# Designing a minibinder against a bacterial DUF4440 protein

A loop proline is the landmark of this site on a bacterial DUF4440 domain-containing protein, where two helices of a 94-residue minibinder meet around it. Nothing here has been tested at the bench: structures and effects on binding all come from a model.

Target: MNQSTEAAKIPMRFQEAWNTHDMDAFGRLFHPDATFVNRFGSYWRGVNQIVTGHTGIHATIYRDSTLENDAPDVDTIADNAAILHFWSRLSAGDAHPAGPHQIDTLILAVVTLREGEWRIQALENVTLTNPMTGAVRLRS

Starting binder: SEEELEELNEEEEPFYQILLIAVMEAIDYLEAHPSPPAIARILDRLLKFMTKHKDKLKTGKILRRVIAILEKMPSKIAKAIKRLLKRFMKRISR

Here is the predicted structure of the unmutated complex.
């Protein structure tokens, strides 16, 4: 079915919107009523809060940042719904107070087809950590 | 610590997220690379960042929320950043 093919493009579209820092394109990734939990546990409801939550960081600490997203694991749950899991590497640059650094996260995204468009319905972003110490770490 | 934390309005919430992310990622980096020169450099960069955005911080609401999170962290790095934020907040309230 073409549903998994279209759903599987979401991580690349997310990466492209992030890397161009285009907040209009970023907002178009989400349904109007979508939810987003960032890696710090901030919980945004609706595309307006999601875009507002990202506009400031893309104008400041992440203005020179990039994402590199892996191809997702896709679990089709209905003709119009899938669950994606994909690894994401954020490279922050010199605009960040901490200077250049990388963060790996595992993103869960529920994507749905509504009114002819596949978009994100819910997203949660989990930072990769060392379970022995709690420290953030990168994938090997 | 939850006491005294005023609700952030729609204009305040976005900058709270920016500062929180900057602080938490600075902590993460310094926990992994805890050299005294790196600590001094990043504390100075954080101070410059907050100074640049002083107008967004002068009510103290955002700073108190970030400080409350740092109060719960046992790390020496978190404590150093907490002290920096408290000093900055006191300075801009005068």
């Amino acid at each position: 079915m073409n549903q998994s093919t279209e759903a599987a493009k979401i991580p690349m579209r997310f990466q492209e919107a992030w890397n161009t820092h285009d907040m209009d394109a970023f907002g178009r990734l989400f349904h109007p009523d979508a939810t987003f939990v960032n890696r710090f546990g901030s919980y945004w409801r609706g595309v307006n809060q999601i875009v507002t939550g990202h506009t400031g960081i893309h104008a400041t600490i992440y203005r020179d940042s990039t994402l590199e997203n892996d191809a997702p694991d896709v679990d089709t749950i209905a003709d119009n719904a899938a669950i994606l899991h994909f690894w994401s590497r954020l490279s922050a640059g010199d605009a960040h107070p901490a200077g250049p650094h990388q963060i790996d996260t595992l993103i869960l995204a529920v994507v749905t087809l509504r009114e002819g468009e596949w978009r994100i319905q819910a997203l949660e972003n989990v930072t990769l950590t060392n379970p022995m110490t709690g420290a953030v770490r990168l994938r090997s | 610590s939850e006491e005294e934390l005023e609700e952030l309005n729609e204009e305040e919430e976005p900058f709270y997220q920016i500062l929180l992310i900057a602080v938490m990622e600075a902590i993460d980096y310094l926990e992994a690379h805890p050299s005294p020169p790196a600590i001094a450099r990043i504390l100075d960069r954080l101070l410059k960042f907050m100074t640049k955005h002083k107008d967004k911080l002068k009510t103290g609401k955002i700073l108190r929320r970030v400080i409350a999170i740092l109060e719960k962290m046992p790390s020496k790095i978190a404590k150093a950043i907490k002290r920096l934020l408290k000093r900055f907040m006191k300075r801009i309230s005068r």

The binder's first helix runs past the target's T52, W44 and F40 to a polar cluster of R39, Y62, H96 and H101. Its second helix covers the proline, P97, and neighbouring A98. Each mutant is built on and compared with the template, the best design so far.

## Q17L+E25R

Against the template, Q17L+E25R is predicted to bind far more weakly. Binder Q17 hydrogen-bonds to target S42 and rests on W44, whereas leucine only grazes N38 and S42. Binder E25 forms a salt bridge with target R39 and hydrogen bonds with Y62, H96 and H101. Arginine loses these, lying against H96, A98 and H101 instead. A positive charge near R39 is a plausible liability, though either edit could be costly.

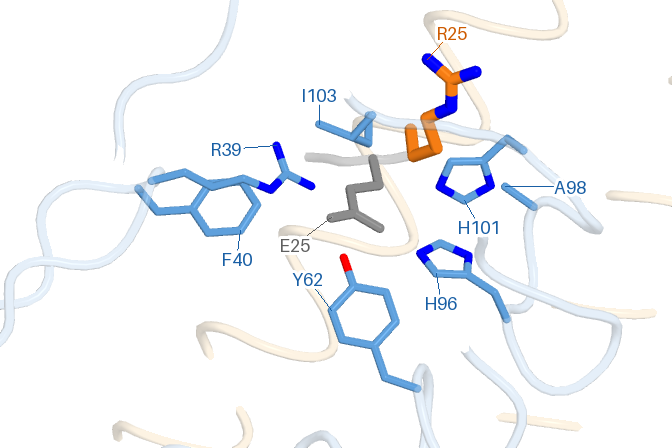
E25R among target R39, Y62, H96 and H101, with the old side chain gray, the new one orange and target residues blue. The close-ups each come from a single predicted structure, whose polar contacts are dashed; the description keeps to bonds found in a majority of the models.

## M24H+R45H

If M24H+R45H is made, the binder is expected to bind worse. Binder residue 24 touches target F40 either way, but histidine is a more polar partner for that ring. Binder R45 hydrogen-bonds to the target backbone at D94, H96 and P97 and forms a salt bridge with D94; histidine keeps only the P97 interactions. The cost cannot be assigned to one edit.

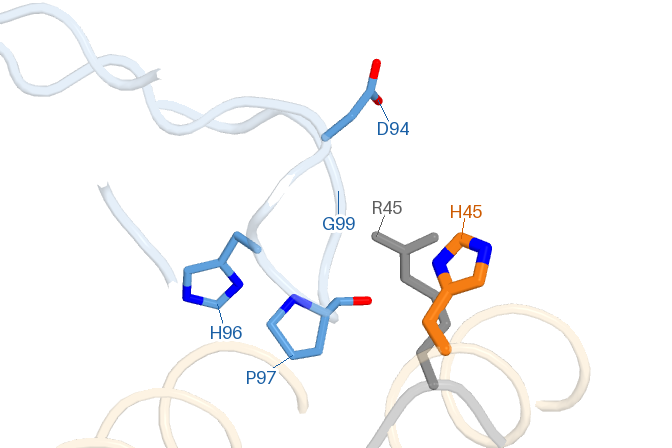
R45H beside target D94, H96 and P97.

## I18V+I42V

Applied to this binder, I18V+I42V is predicted to benefit binding. Both valines keep their predecessors' partners: target G56 and I57 for binder 18, target A98 for binder 42. Binder E13, Q17 and Y29 gain contact with target T52, G53 and A98, respectively, while binder E25 loses its hydrogen bond to H101. Smaller side chains may let the helices settle closer against glycine and alanine. Both edits enter the template and share the credit.

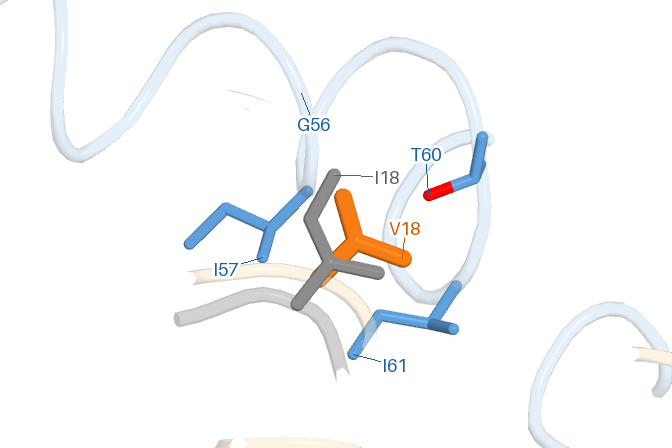
I18V facing target G56, I57, T60 and I61.

## Q17V+A22V

Should Q17V+A22V be adopted, the model has the target held more weakly. Valine at binder 17 still touches target W44 but no longer reaches G53. At binder 22, valine adds bulk against target I61 and P97 without finding new partners. The salt bridge from binder D28 to target R39 also disappears. Lost reach at 17 or crowding at 22 could be responsible.

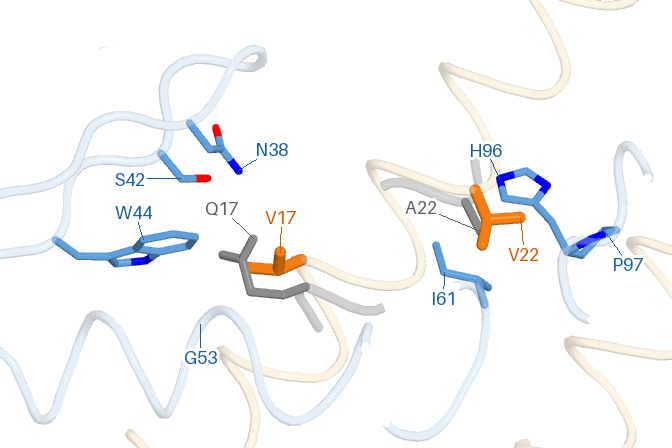
Q17V and A22V with target W44, G53, I61 and P97.

## P14R

Carrying P14R, the modelled complex appears about as stable as the template. Arginine keeps the proline's contact with target T52 and extends to T55. Binder E10 gains a hydrogen bond to T52, while binder Q17 leaves target G53. These small exchanges bring no net gain, so proline stays.

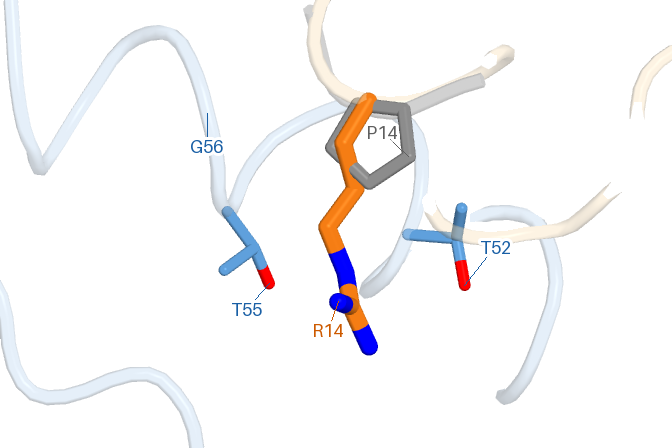
P14R near target T52, T55 and G56.

## R45T

R45T and the template come out roughly equivalent in predicted binding. Threonine still touches target P97 but gives up the arginine's hydrogen bonds to the backbone of D94, H96 and P97. Those bonds may add little because water can satisfy an exposed backbone too. This shifts some suspicion onto M24H in the earlier pair. The template keeps R45.

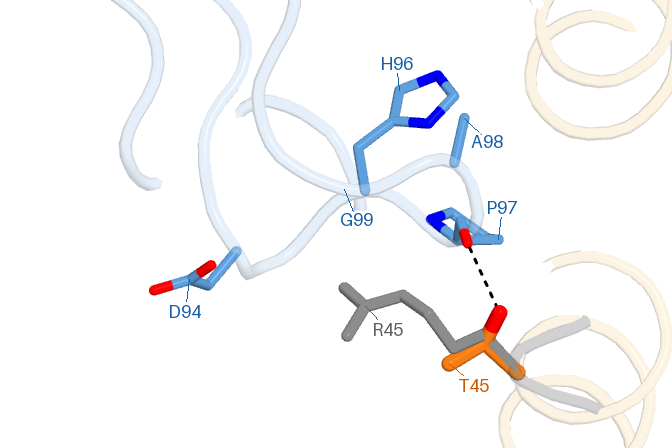
R45T beside target D94, H96, P97 and A98.

## E25Q

If E25Q is made, the binder is expected to bind about equally well. Glutamine trades the salt bridge with target R39 for a hydrogen bond, keeps the bond to Y62, and bonds to H101 in place of H96. The cluster apparently accepts a neutral polar partner as readily as an acidic one. E25 remains.

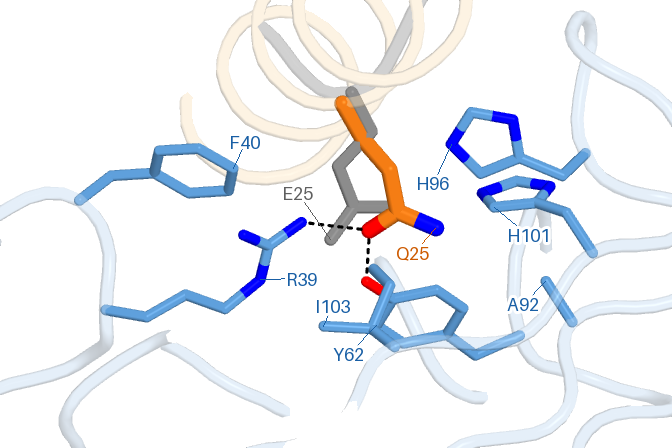
E25Q among target R39, Y62, H96, H101 and I103.

## Y29F

Y29F is predicted to be neutral for binding. Both rings lie against target A98 and H101, and the tyrosine hydroxyl has no hydrogen bond with the target to lose. The template is unchanged.

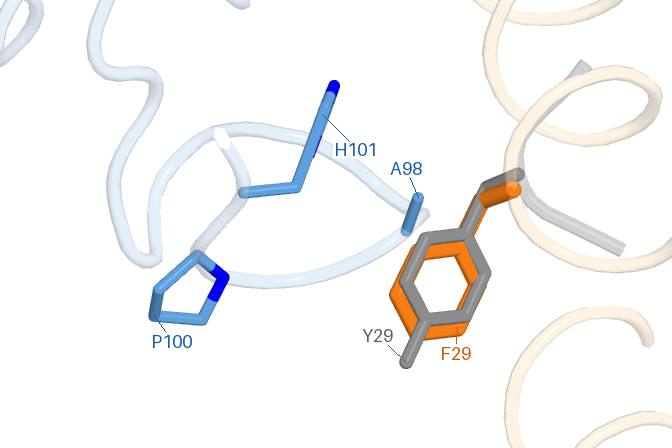
Y29F next to target A98, P100 and H101.

## I21H

Should I21H be adopted, the target is predicted to be held more tightly. Histidine keeps the isoleucine's contacts with target F40, I57 and I61 and adds Y62. Binder E13 gains a hydrogen bond to target W44 and binder L20 meets F40, although the salt bridge from binder D28 to target R39 is lost. A compact, flat ring may suit this partly aromatic pocket. I21H joins the template.

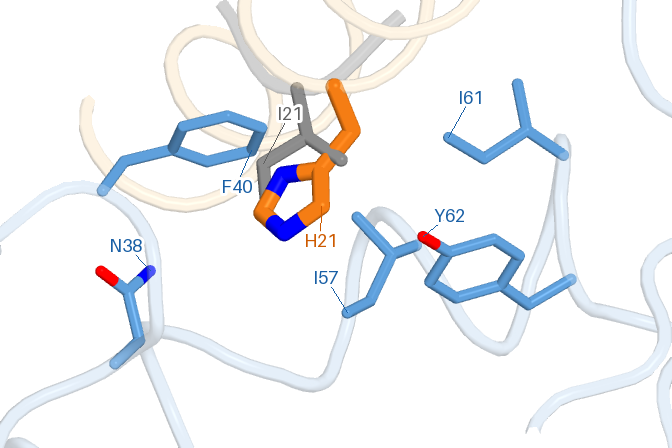
I21H among target F40, I57, I61 and Y62.

## H21W

Carrying H21W, the modelled complex appears far less stable than the template. Tryptophan keeps the histidine's partners, reaches target N38 and hydrogen-bonds to Y62. One turn along the helix, however, binder E25 loses its hold on target H101 and its close fit against H96. The larger ring probably overfills the pocket and shifts the helix, a cost its added contacts do not repay.

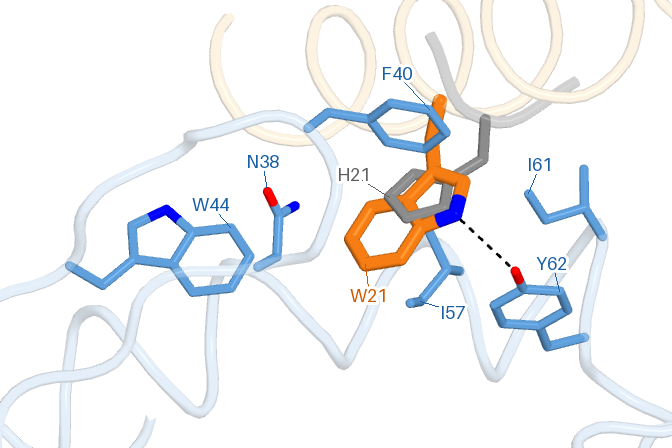
H21W among target N38, F40, I57, I61 and Y62.

## E10P

Compared with the template, E10P is equivalent in predicted binding. This binder residue sits in a loop and only brushes target T52, as either glutamate or proline. With so little interaction at stake, E10 stays.

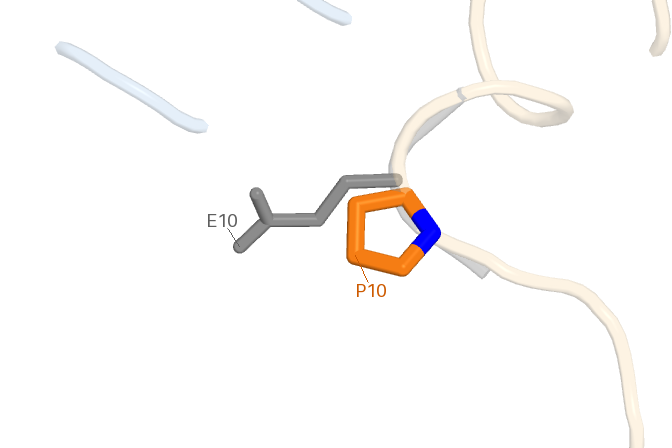
E10P, with no target residue close enough to be drawn.

## Y29F+M73R

If Y29F+M73R is made, binding is expected to stay about the same. Binder Y29 only skims target A98 in this template, and phenylalanine sits more fully against A98 and H101. Binder 73, in a loop, makes no lasting contact with the target as either residue. Neither edit is kept.

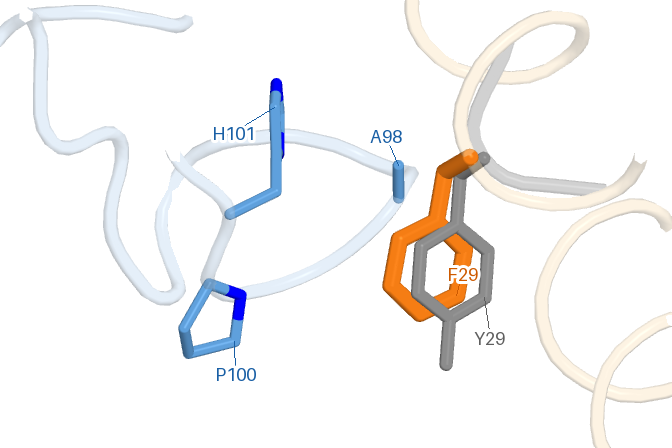
Y29F beside target A98, P100 and H101.

## A22F+F49Y

Applied to this binder, A22F+F49Y is predicted to be detrimental to binding. Binder F49 lies against target T60, I61 and P97, which tyrosine hardly reaches. Binder 22 still touches P97, now with a much larger side chain, and binder R45 loses its backbone bonds to target D94 and H96. The new ring may wedge the second helix away, or the hydroxyl may suit this largely nonpolar patch poorly.

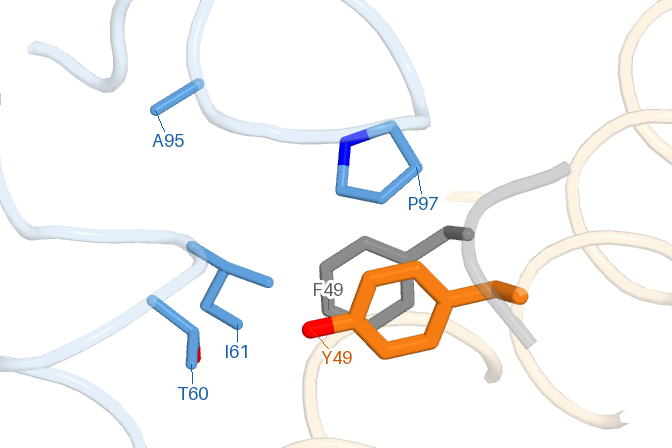
F49Y near target T60, I61 and P97.

## Q17I+A26V

Should Q17I+A26V be adopted, a weaker hold on the target is expected. In this template, binder Q17 hydrogen-bonds to target N38 and S42 and touches W44 and G53; isoleucine retains only W44. Valine at binder 26 makes fuller contact with target P97 and A98 than alanine does, but binder E13 loses target W44 and T52. Losing the glutamine's amide and reach is a likely cause, though A26V may contribute.

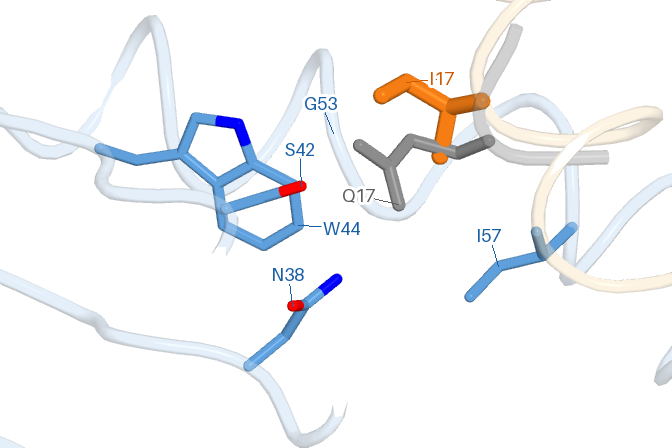
Q17I among target N38, S42, W44 and G53.

## L20E+R45N

Carrying L20E+R45N, the modelled complex appears as stable as the template. Glutamate at binder 20 largely gives up the leucine's contact with target F40. Asparagine at binder 45 keeps the interactions with target P97 but drops the bonds to D94 and H96. Binder D28 regains its salt bridge with target R39, perhaps offsetting the losses. Neither edit is carried forward.

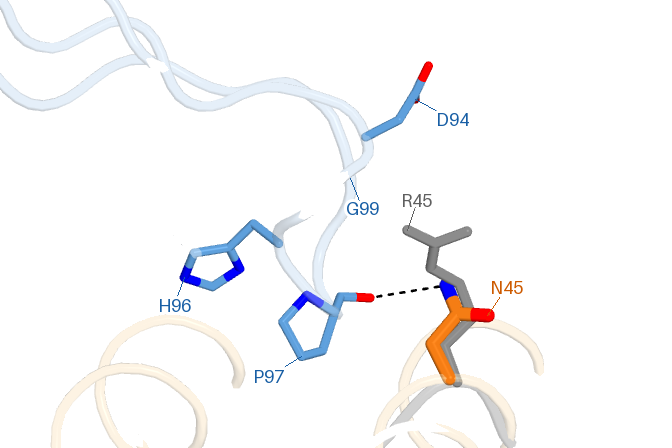
R45N beside target D94, H96 and P97.

## H21I+E25D

Set against the template, H21I+E25D is about equal in predicted binding. Isoleucine at binder 21 touches the same target residues as histidine. The shorter aspartate at binder 25 keeps the salt bridge with target R39 and the bonds to Y62 and H96, but loses H101 and I103. Undoing I21H might be expected to cost something; E25D may compensate, but the contacts do not show how. The template stands.

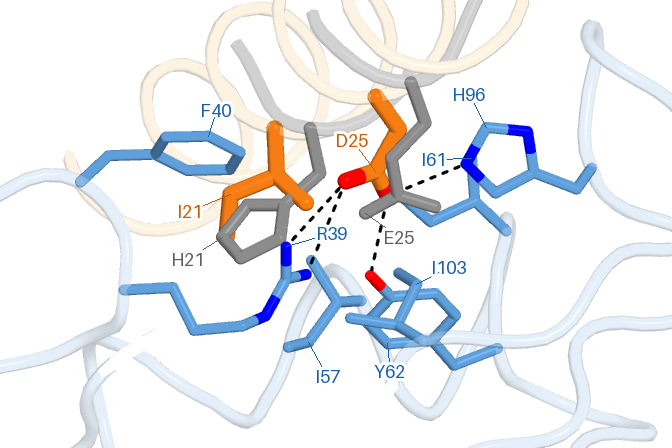
H21I and E25D with target R39, F40, I57, I61, Y62 and H96.

## The resulting design

The best design carries I18V+I21H+I42V. It is predicted to bind far better than the starting binder, and its modelled interface is confident.

Final binder: SEEELEELNEEEEPFYQVLLHAVMEAIDYLEAHPSPPAIARVLDRLLKFMTKHKDKLKTGKILRRVIAILEKMPSKIAKAIKRLLKRFMKRISR

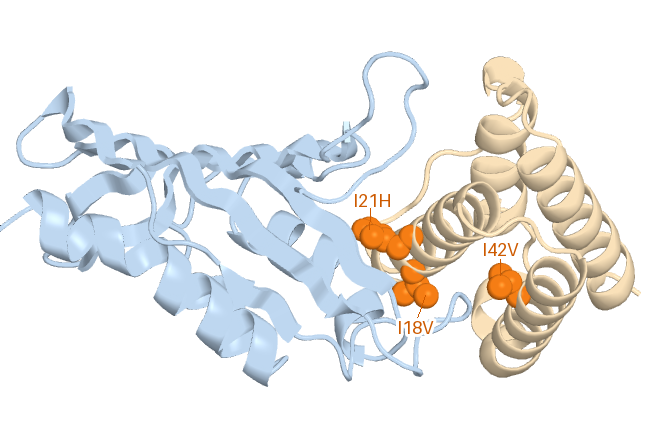
The final complex, with the target pale blue, the binder pale orange and side chains that differ from the start as orange spheres.

## What the target wants

The predictions favor a close fit from modest side chains. Binder 21 occupies the pocket formed by target F40, I57, I61 and Y62, where histidine does well, isoleucine is workable and tryptophan should be avoided. Valines at binder 18 and 42, tested only together, suit target G56 and I57, and A98, respectively.

They also favor polar partners at two positions. Binder 25 can meet the cluster around target R39 and Y62 with glutamate, glutamine or probably aspartate, while arginine looks risky. Glutamine at binder 17 serves target N38, S42 and W44. Every mutant with a hydrophobic replacement there is predicted to bind worse, although each carries a second edit.

On similar paired evidence, the predictions favor keeping binder A22 small and F49 nonpolar against target P97, and M24 against target F40. Binder 10, 14, 20, 29, 45 and 73 tolerate the tested changes in at least some mutants, without gain. Extra contacts alone are a poor guide, and added bulk at binder 21 and 22 deserves the most caution.